The target is UPF0225 protein Tgr7_1062.

Target sequence: MNHEPCPCGSGKAYEACCGAYHAGEALPETAEQLMRSRYSAFVRGDADYLLATWHSSTRPASLDLDARVKWLGLKVHAATAGGPGDESGTVSFVARHKIGGRAYRLEETSRFVREAGRWVYVDGDVS

Starting nanobody, numbered sequentially along the chain: QVQLQESGGGLVQPGGSLRLSCAASGTDLRKNDIGWYRQAPGKERELVASIILGMGRLYAESVEGRFTISRDNVKNTLYLQMNSLKPEDTAMYYCRDITKNSWGQGTQVTVSS

The predicted pose of the binder on its target:
Amino acid sequence: MNHEPCPCGSGKAYEACCGAYHAGEALPETAEQLMRSRYSAFVRGDADYLLATWHSSTRPASLDLDARVKWLGLKVHAATAGGPGDESGTVSFVARHKIGGRAYRLEETSRFVREAGRWVYVDGDVS
Amino acid sequence: QVQLQESGGGLVQPGGSLRLSCAASGTDLRKNDIGWYRQAPGKERELVASIILGMGRLYAESVEGRFTISRDNVKNTLYLQMNSLKPEDTAMYYCRDITKNSWGQGTQVTVSS
């Protein structure tokens, strides 16, 4: 069993957190769980998971993840709706990373909906 | 072919504001990673801000809280609102369709008293 911390910052081991979602052993029950699993997929370079959890109307044709990105952490600030009984929700977060020695801050309020009974990412620019 | 046309650069005093525009054709900015880069004299080109599919709006920490990237989907235009400008922001600013690896010609921003 791999004891590495989950990249999403939940405080759980990867295999007991986002790893279960990445392996297809469980589905996220909330929009926040989905969002955290997608962040972990960005960290791990798992483009297939990202495309599979993308709403069909907004999904890009391909996704090229830059392996030089060094992810430094995720902070979830808020969630609106997105619970087990909801059909939609938003999650606001900040992540930080480095590219080529330069530090960057990522911010997003991500929109999520259910598509065929499971949470998927729609888009992040609600304005 | 992808064409990117920047505008809105100029000379401004420290503390001032500018809004850069990048009109795009031959590409749909909604479907691609897009962003603004800058290059100061004698420096390497650096990413300033971008809109990353699936993750949101990315900002260099040096411009955090001062610059805002946005996109007008109707006009297919990328913007960079630059507030509280500093002399260190002086550079040639480039629009880039990151996914297509296409660059604009650049617009000069000069911040000096």
């Amino acid at each position: 069993m791999n004891h590495e911390p989950c990249p999403c910052g939940s405080g759980k081991a990867y295999e007991a957190c986002c790893g279960a979602y990445h392996a297809g052993e469980a589905l996220p029950e909330t929009a926040e769980q989905l969002m955290r699993s997608r962040y972990s997929a960005f960290v791990r370079g798992d483009a297939d998971y990202l495309l599979a959890t993308w709403h069909s109307s907004t999904r890009p044709a391909s996704l090229d993840l830059d392996a030089r990105v060094k992810w430094l952490g995720l902070k979830v600030h808020a969630a609106t709706a997105g619970g087990p009984g909801d059909e939609s929700g938003t999650v606001s977060f900040v992540a930080r990373h480095k590219i080529g020695g330069r530090a960057y801050r990522l911010e997003e309020t991500s929109r999520f909906v259910r598509e065929a009974g499971r949470w998927v990412y729609v888009d992040g620019d609600v304005s | 072919q992808v064409q990117l046309q920047e505008s809105g650069g100029g000379l401004v005093q420290p503390g001032g504001s500018l809004r850069l525009s990048c009109a795009a054709s031959g590409t749909d900015l909604r479907k691609n990673d897009i962003g603004w880069y800058r290059q100061a004299p004698g420096k390497e080109r650096e990413l300033v801000a971008s809109i990353i599919l699936g993750m949101g709006r990315l900002y260099a920490e040096s411009v955090e809280g001062r610059f805002t990237i946005s996109r007008d989907n109707v006009k297919n235009t990328l913007y960079l609102q630059m507030n509280s400008l500093k002399p260190e922001d002086t550079a040639m600013y480039y629009c880039r369709d990151i996914t297509k690896n296409s660059w604009g010609q650049g617009t000069q921003v000069t911040v000096s008293s």

Every structure and binding outcome here comes from computation, and none from experiment.

Q: The starting binder has no reliably modelled position on the target, so its contacts are unknown. What does the replacement G56H in its CDR2 do?

A: Predicted binding is reduced. The variant cannot be placed reliably either, so no contact explains the result, and the starting design remains the parent sequence.

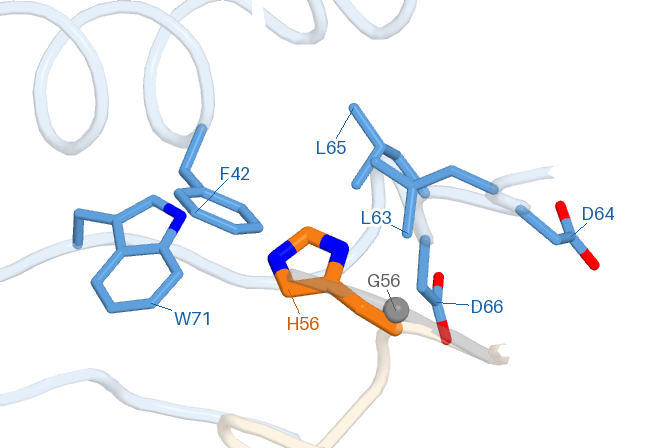
G56H is overlaid near target F42, L65 and W71, with the old residue gray, the new one orange and target residues blue. The close-ups each come from a single predicted structure, whose polar contacts are dashed; the description keeps to bonds found in a majority of the models.

Q: Binder L53 and M55, also in CDR2, have no known partners. What happens with L53G and M55W together?

A: The predicted effect is negative, and the pose stays uncertain. One replacement removes a side chain and the other adds bulk, but their effects cannot be separated. Neither is kept.

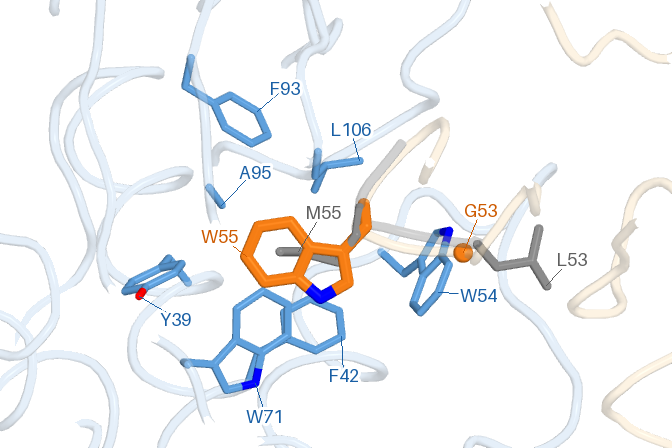
L53G and M55W are shown with target F42, W54, W71 and F93.

Q: Binder G54 in CDR2 likewise has no assigned contacts. What comes of adding a methyl group with G54A?

A: This variant is expected to be a weaker binder, so glycine stays. There is no dependable model of the complex to say why.

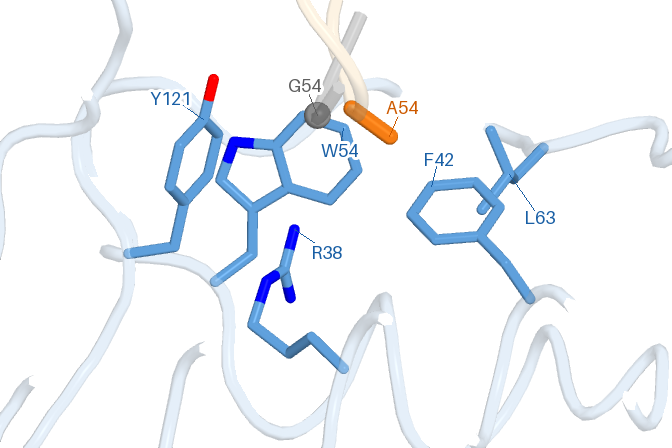
G54A is shown with target R38, F42, W54 and Y121.

Q: Back at binder G56, how does the small, polar replacement G56S fare?

A: Predicted binding is weaker, again without a trustworthy pose, and serine is dropped. Since both histidine and serine lose, the position may depend on the backbone freedom of glycine.

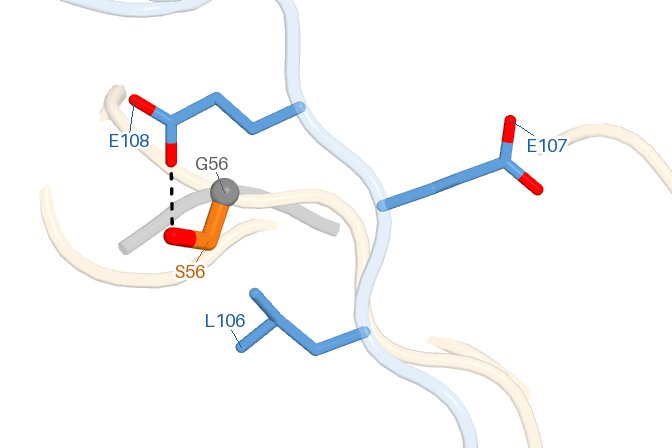
G56S appears beside target L106, E107 and E108.

Q: R57M removes a positive charge from the binder's CDR2, at a residue whose partners are undetermined. What follows?

A: Predicted binding is reduced, and the parent sequence keeps arginine. The variant's placement is too uncertain to supply a reason.

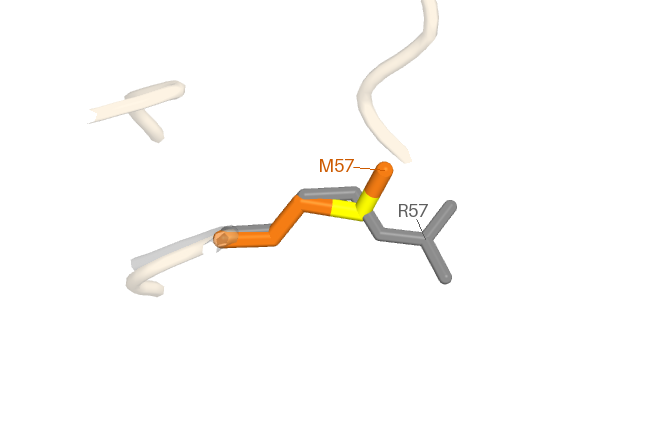
R57M is shown in an overlay, with no target residue close enough to draw.

Q: What if G56I and L58Y enlarge two of the binder's CDR2 residues, neither with established contacts?

A: The pair has a negative predicted effect and is discarded. No reliable pose emerges. Losing G56 could be enough to account for this, although tyrosine may contribute.

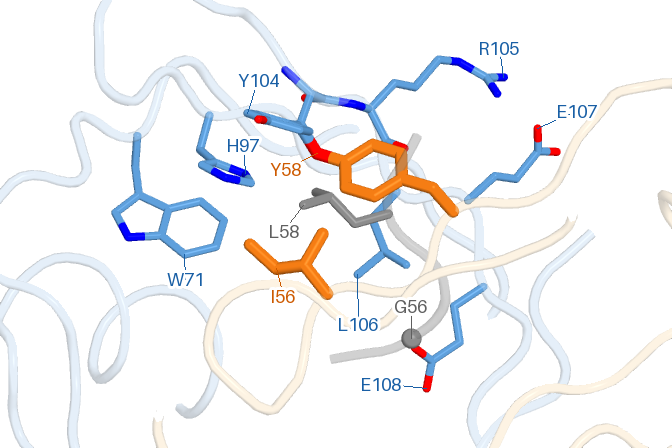
G56I and L58Y are shown with target H97, Y104, L106 and E108.

Q: M55L exchanges the binder's flexible methionine, still without known partners, for a branched leucine. What is the result?

A: Predicted binding is improved, and this variant becomes the parent sequence. The binder now has a credible pose, with L55 resting against target F42, W71, F93 and L106. Leucine probably suits this hydrophobic, largely aromatic patch because it is compact and has less flexibility to lose than methionine.

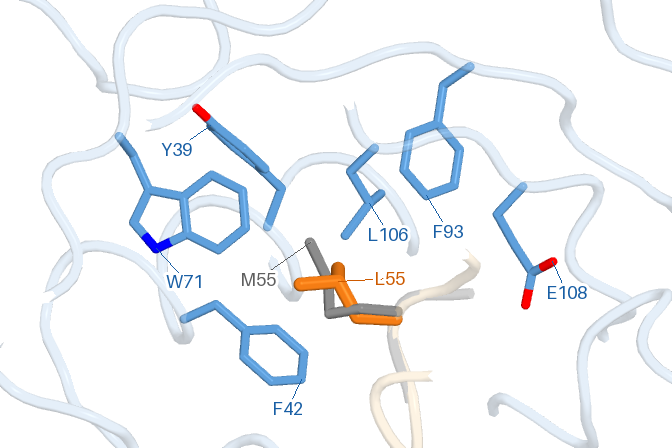
M55L is shown among target F42, W71, F93 and L106.

Q: In CDR2, binder I52 only grazes target L106, while Y59 lies against target E107 and shares a backbone hydrogen bond with target R105. What do I52E and Y59Q do together?

A: Predicted binding is stronger, and both replacements are carried forward. E52 has no persistent target contact, and Q59 keeps the backbone bond but loses the packing. Elsewhere, the binder's G56 backbone gains a hydrogen bond to target E108, and its E61 meets target Y104. The bond from binder G54 to target R38 disappears, as does the contact of L55 with target F93. The loop may be settling better along the target's strand, though neither replacement can be credited alone.

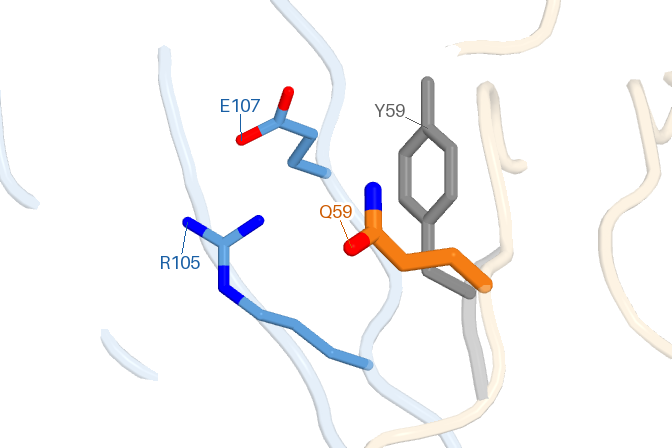
Y59Q is shown beside target R105 and E107.

Q: Binder L53 leans on target W54 and P60. How does the aromatic replacement L53Y compare?

A: Predicted binding is much weaker, so leucine stays. Y53 retains both contacts and adds a hydrogen bond to the backbone of target T58, but binder L55 loses target W71. The larger ring may shift the loop on the hydrophobic patch, at a cost the new bond does not repay.

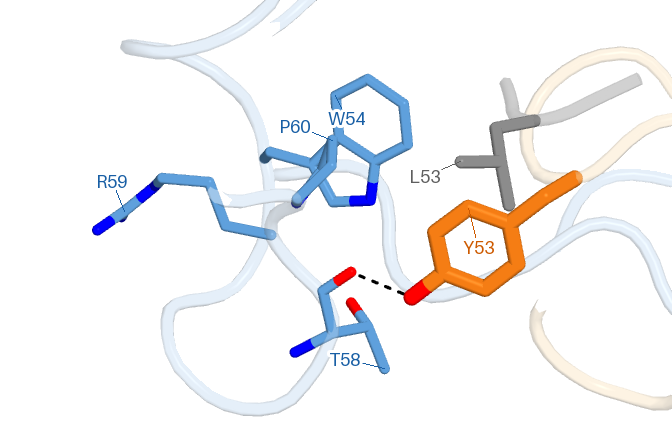
L53Y is shown with target W54, T58, R59 and P60.

Q: Binder G54 makes only glancing contact with target R38, F42, W54, E108 and Y121. What happens with G54Q?

A: The predicted effect is strongly negative, and the variant is set aside. Q54 reaches target F42 and L65 and hydrogen-bonds to the backbone of target D66. Meanwhile, binder L55 loses target L106 and binder L58 loses target H97. Making room for a side chain seems to displace the neighboring hydrophobic residues.

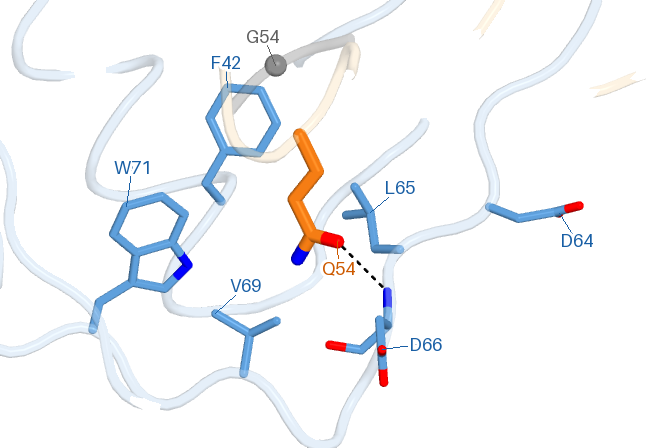
G54Q is overlaid near target F42, L65, D66 and W71.

Q: Binder G56 and Q59 use their backbones to hydrogen-bond with target E108 and R105, respectively. What is the effect of G56F with Q59I?

A: Predicted binding is greatly reduced, the pose becomes unreliable, and neither replacement is kept. Earlier results at position 56 make phenylalanine the likelier cause, but this pair does not isolate it.

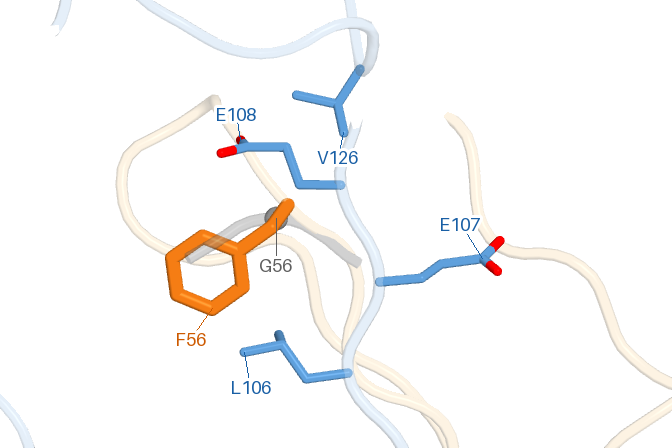
G56F is overlaid near target L106, E107, E108 and V126.

Q: Binder L55 sits against target F42, W71 and L106. Does switching to its isomer with L55I matter?

A: The variant is expected to be a far weaker binder, and leucine is retained. The complex can no longer be modelled with confidence. Isoleucine branches right next to the backbone, which may strain the loop or limit its reach into the patch. Hydrophobicity alone appears insufficient.

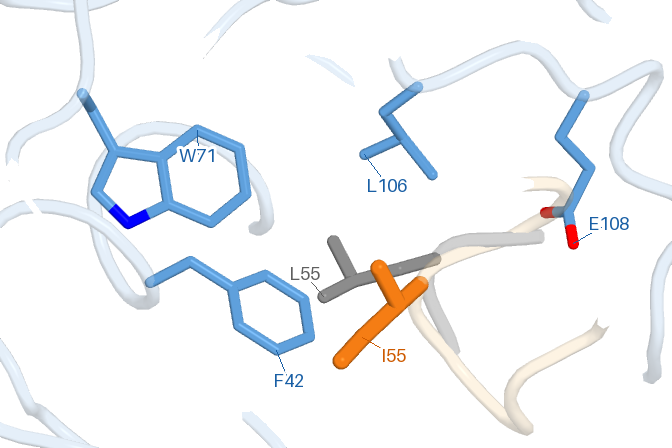
L55I is shown with target F42, W71, L106 and E108.

Q: What does G54W do, placing the largest side chain where the binder's glycine brushes target R38, F42 and their neighbors?

A: Predicted binding is sharply reduced, with no dependable pose, and the parent sequence stands. Alanine, glutamine and tryptophan all lose here, suggesting that the space is tight or that the loop needs a turn only glycine makes easily.

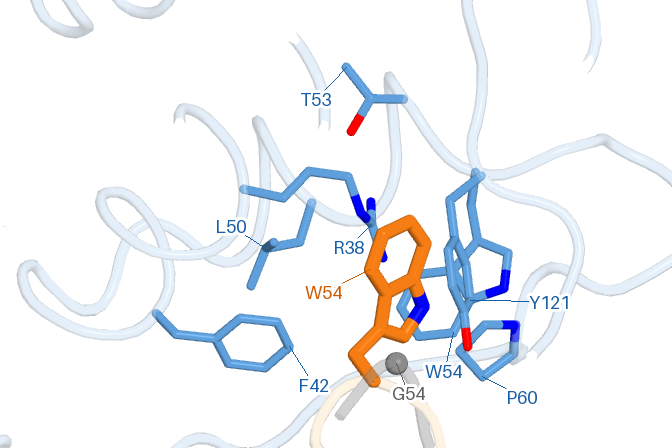
Binder G54W is overlaid near target R38, F42, W54 and Y121.

Q: Now that the backbone of binder G56 bonds to target E108, how does G56S fare in this parent sequence?

A: Its predicted effect is strongly negative, so glycine remains. S56 touches target H97 instead of bonding to E108. Binder K31 gains a hydrogen bond to the backbone of target S57, while binder E64 loses its salt bridge with target R96. Such scattered changes suggest that even a small side chain here repositions the binder.

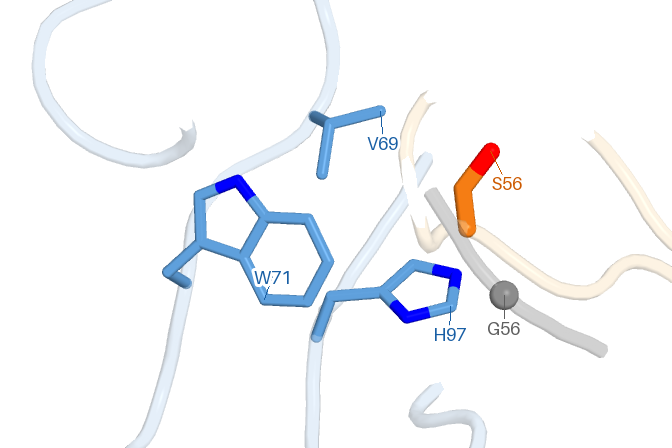
G56S is overlaid near target V69, W71 and H97.

Q: Binder D33 in CDR1 has no lasting contact with the target. What does D33N do?

A: Predicted binding is greatly improved, and N33 enters the parent sequence. It has no lasting target contact either, so contacts do not explain the gain. Removing a negative charge while preserving size might ease repulsion within the binder, perhaps with E52, but that is conjecture.

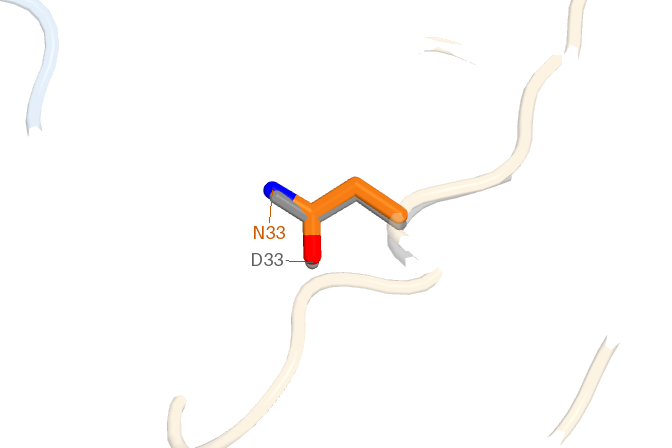
D33N is shown with no target residue near enough to draw.

Q: Binder L58 nestles against target H97, Y104 and L106. What comes of introducing a ring with L58F?

A: Predicted binding is far weaker, and phenylalanine is dropped. F58 keeps those partners and adds target W71 and R105, while binder L53 picks up target L63. However, binder G56 loses its bond to target E108, binder R57 its backbone pairing with target E107, and binder I51 its contact with target V126. The ring probably pries CDR2 off the target's strand, outweighing the extra packing.

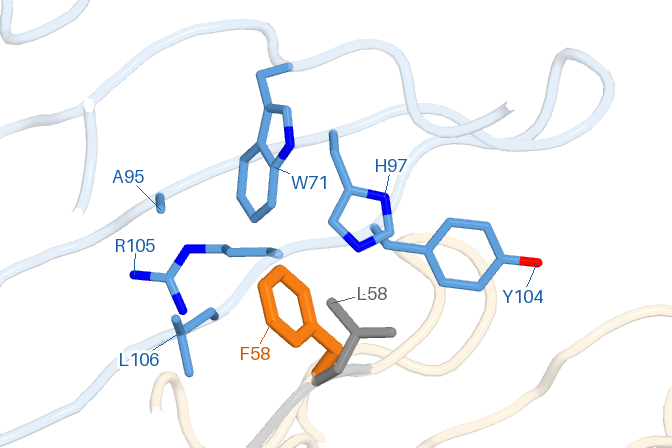
L58F is shown with target W71, H97, Y104, R105 and L106.

Q: Binder L55 contacts target F42, W71 and L106, and binder L58 contacts target H97, Y104 and L106. What happens with L55K and L58I together?

A: The predicted effect is positive, and both are kept. K55 has the same partners as leucine, while I58 holds target Y104 and L106 but gives up H97. Lysine's long hydrocarbon stem may stand in for leucine, and its charged tip could interact favorably with the aromatic rings. Isoleucine tends to suit an extended backbone. Either replacement could be responsible for the gain.

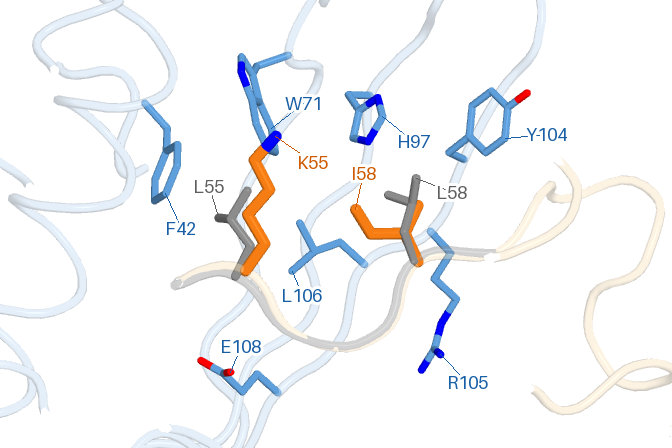
L55K and L58I are shown with target F42, W71, H97, Y104 and L106.

This variant is the best design overall. It differs from the start by D33N, I52E, M55K, L58I and Y59Q, its predicted binding is much stronger, and its interface is modelled with confidence.

Final sequence: QVQLQESGGGLVQPGGSLRLSCAASGTDLRKNNIGWYRQAPGKERELVASIELGKGRIQAESVEGRFTISRDNVKNTLYLQMNSLKPEDTAMYYCRDITKNSWGQGTQVTVSS

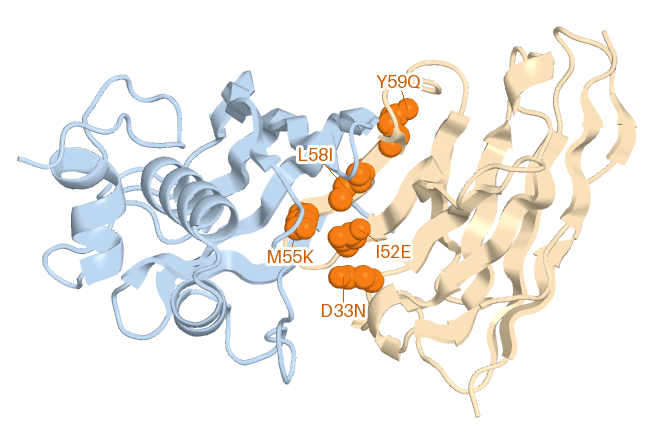
The final complex shows the target in pale blue and the binder in pale orange, with side chains that differ from the start as orange spheres.

The predictions favor a binder that pairs its backbone with the target strand running from A103 to E108. Binder R57, Q59 and E61 bond backbone to backbone with target E107, R105 and A103, respectively, and the G56 backbone bonds to target E108. Binder R57 also hydrogen-bonds to the backbone of target D125 and joins I51 against target V126.

The framework shares the modelled interface. Binder L47 and A60 rest on target Y104, and acidic side chains meet the target's arginines: binder E46 with R102, E61 with R96, and E64 with R96 and R105. These framework positions are never varied, so their value is inferred from the structure alone.

Within CDR2, the predictions favor glycine at 54 and 56, leucine at 53 against target W54, and a medium-sized aliphatic residue at 58 against target Y104 and L106. Position 55 covers target F42, W71 and L106 best as leucine, or as lysine alongside I58. Away from the contacts, asparagine is preferred to aspartate at binder position 33. The binder choices to avoid are side chains at 54 or 56, isoleucine at 55, and aromatic rings at 53 or 58, since added contacts do not help predicted binding here when they cost the strand pairing or the existing hydrophobic fit.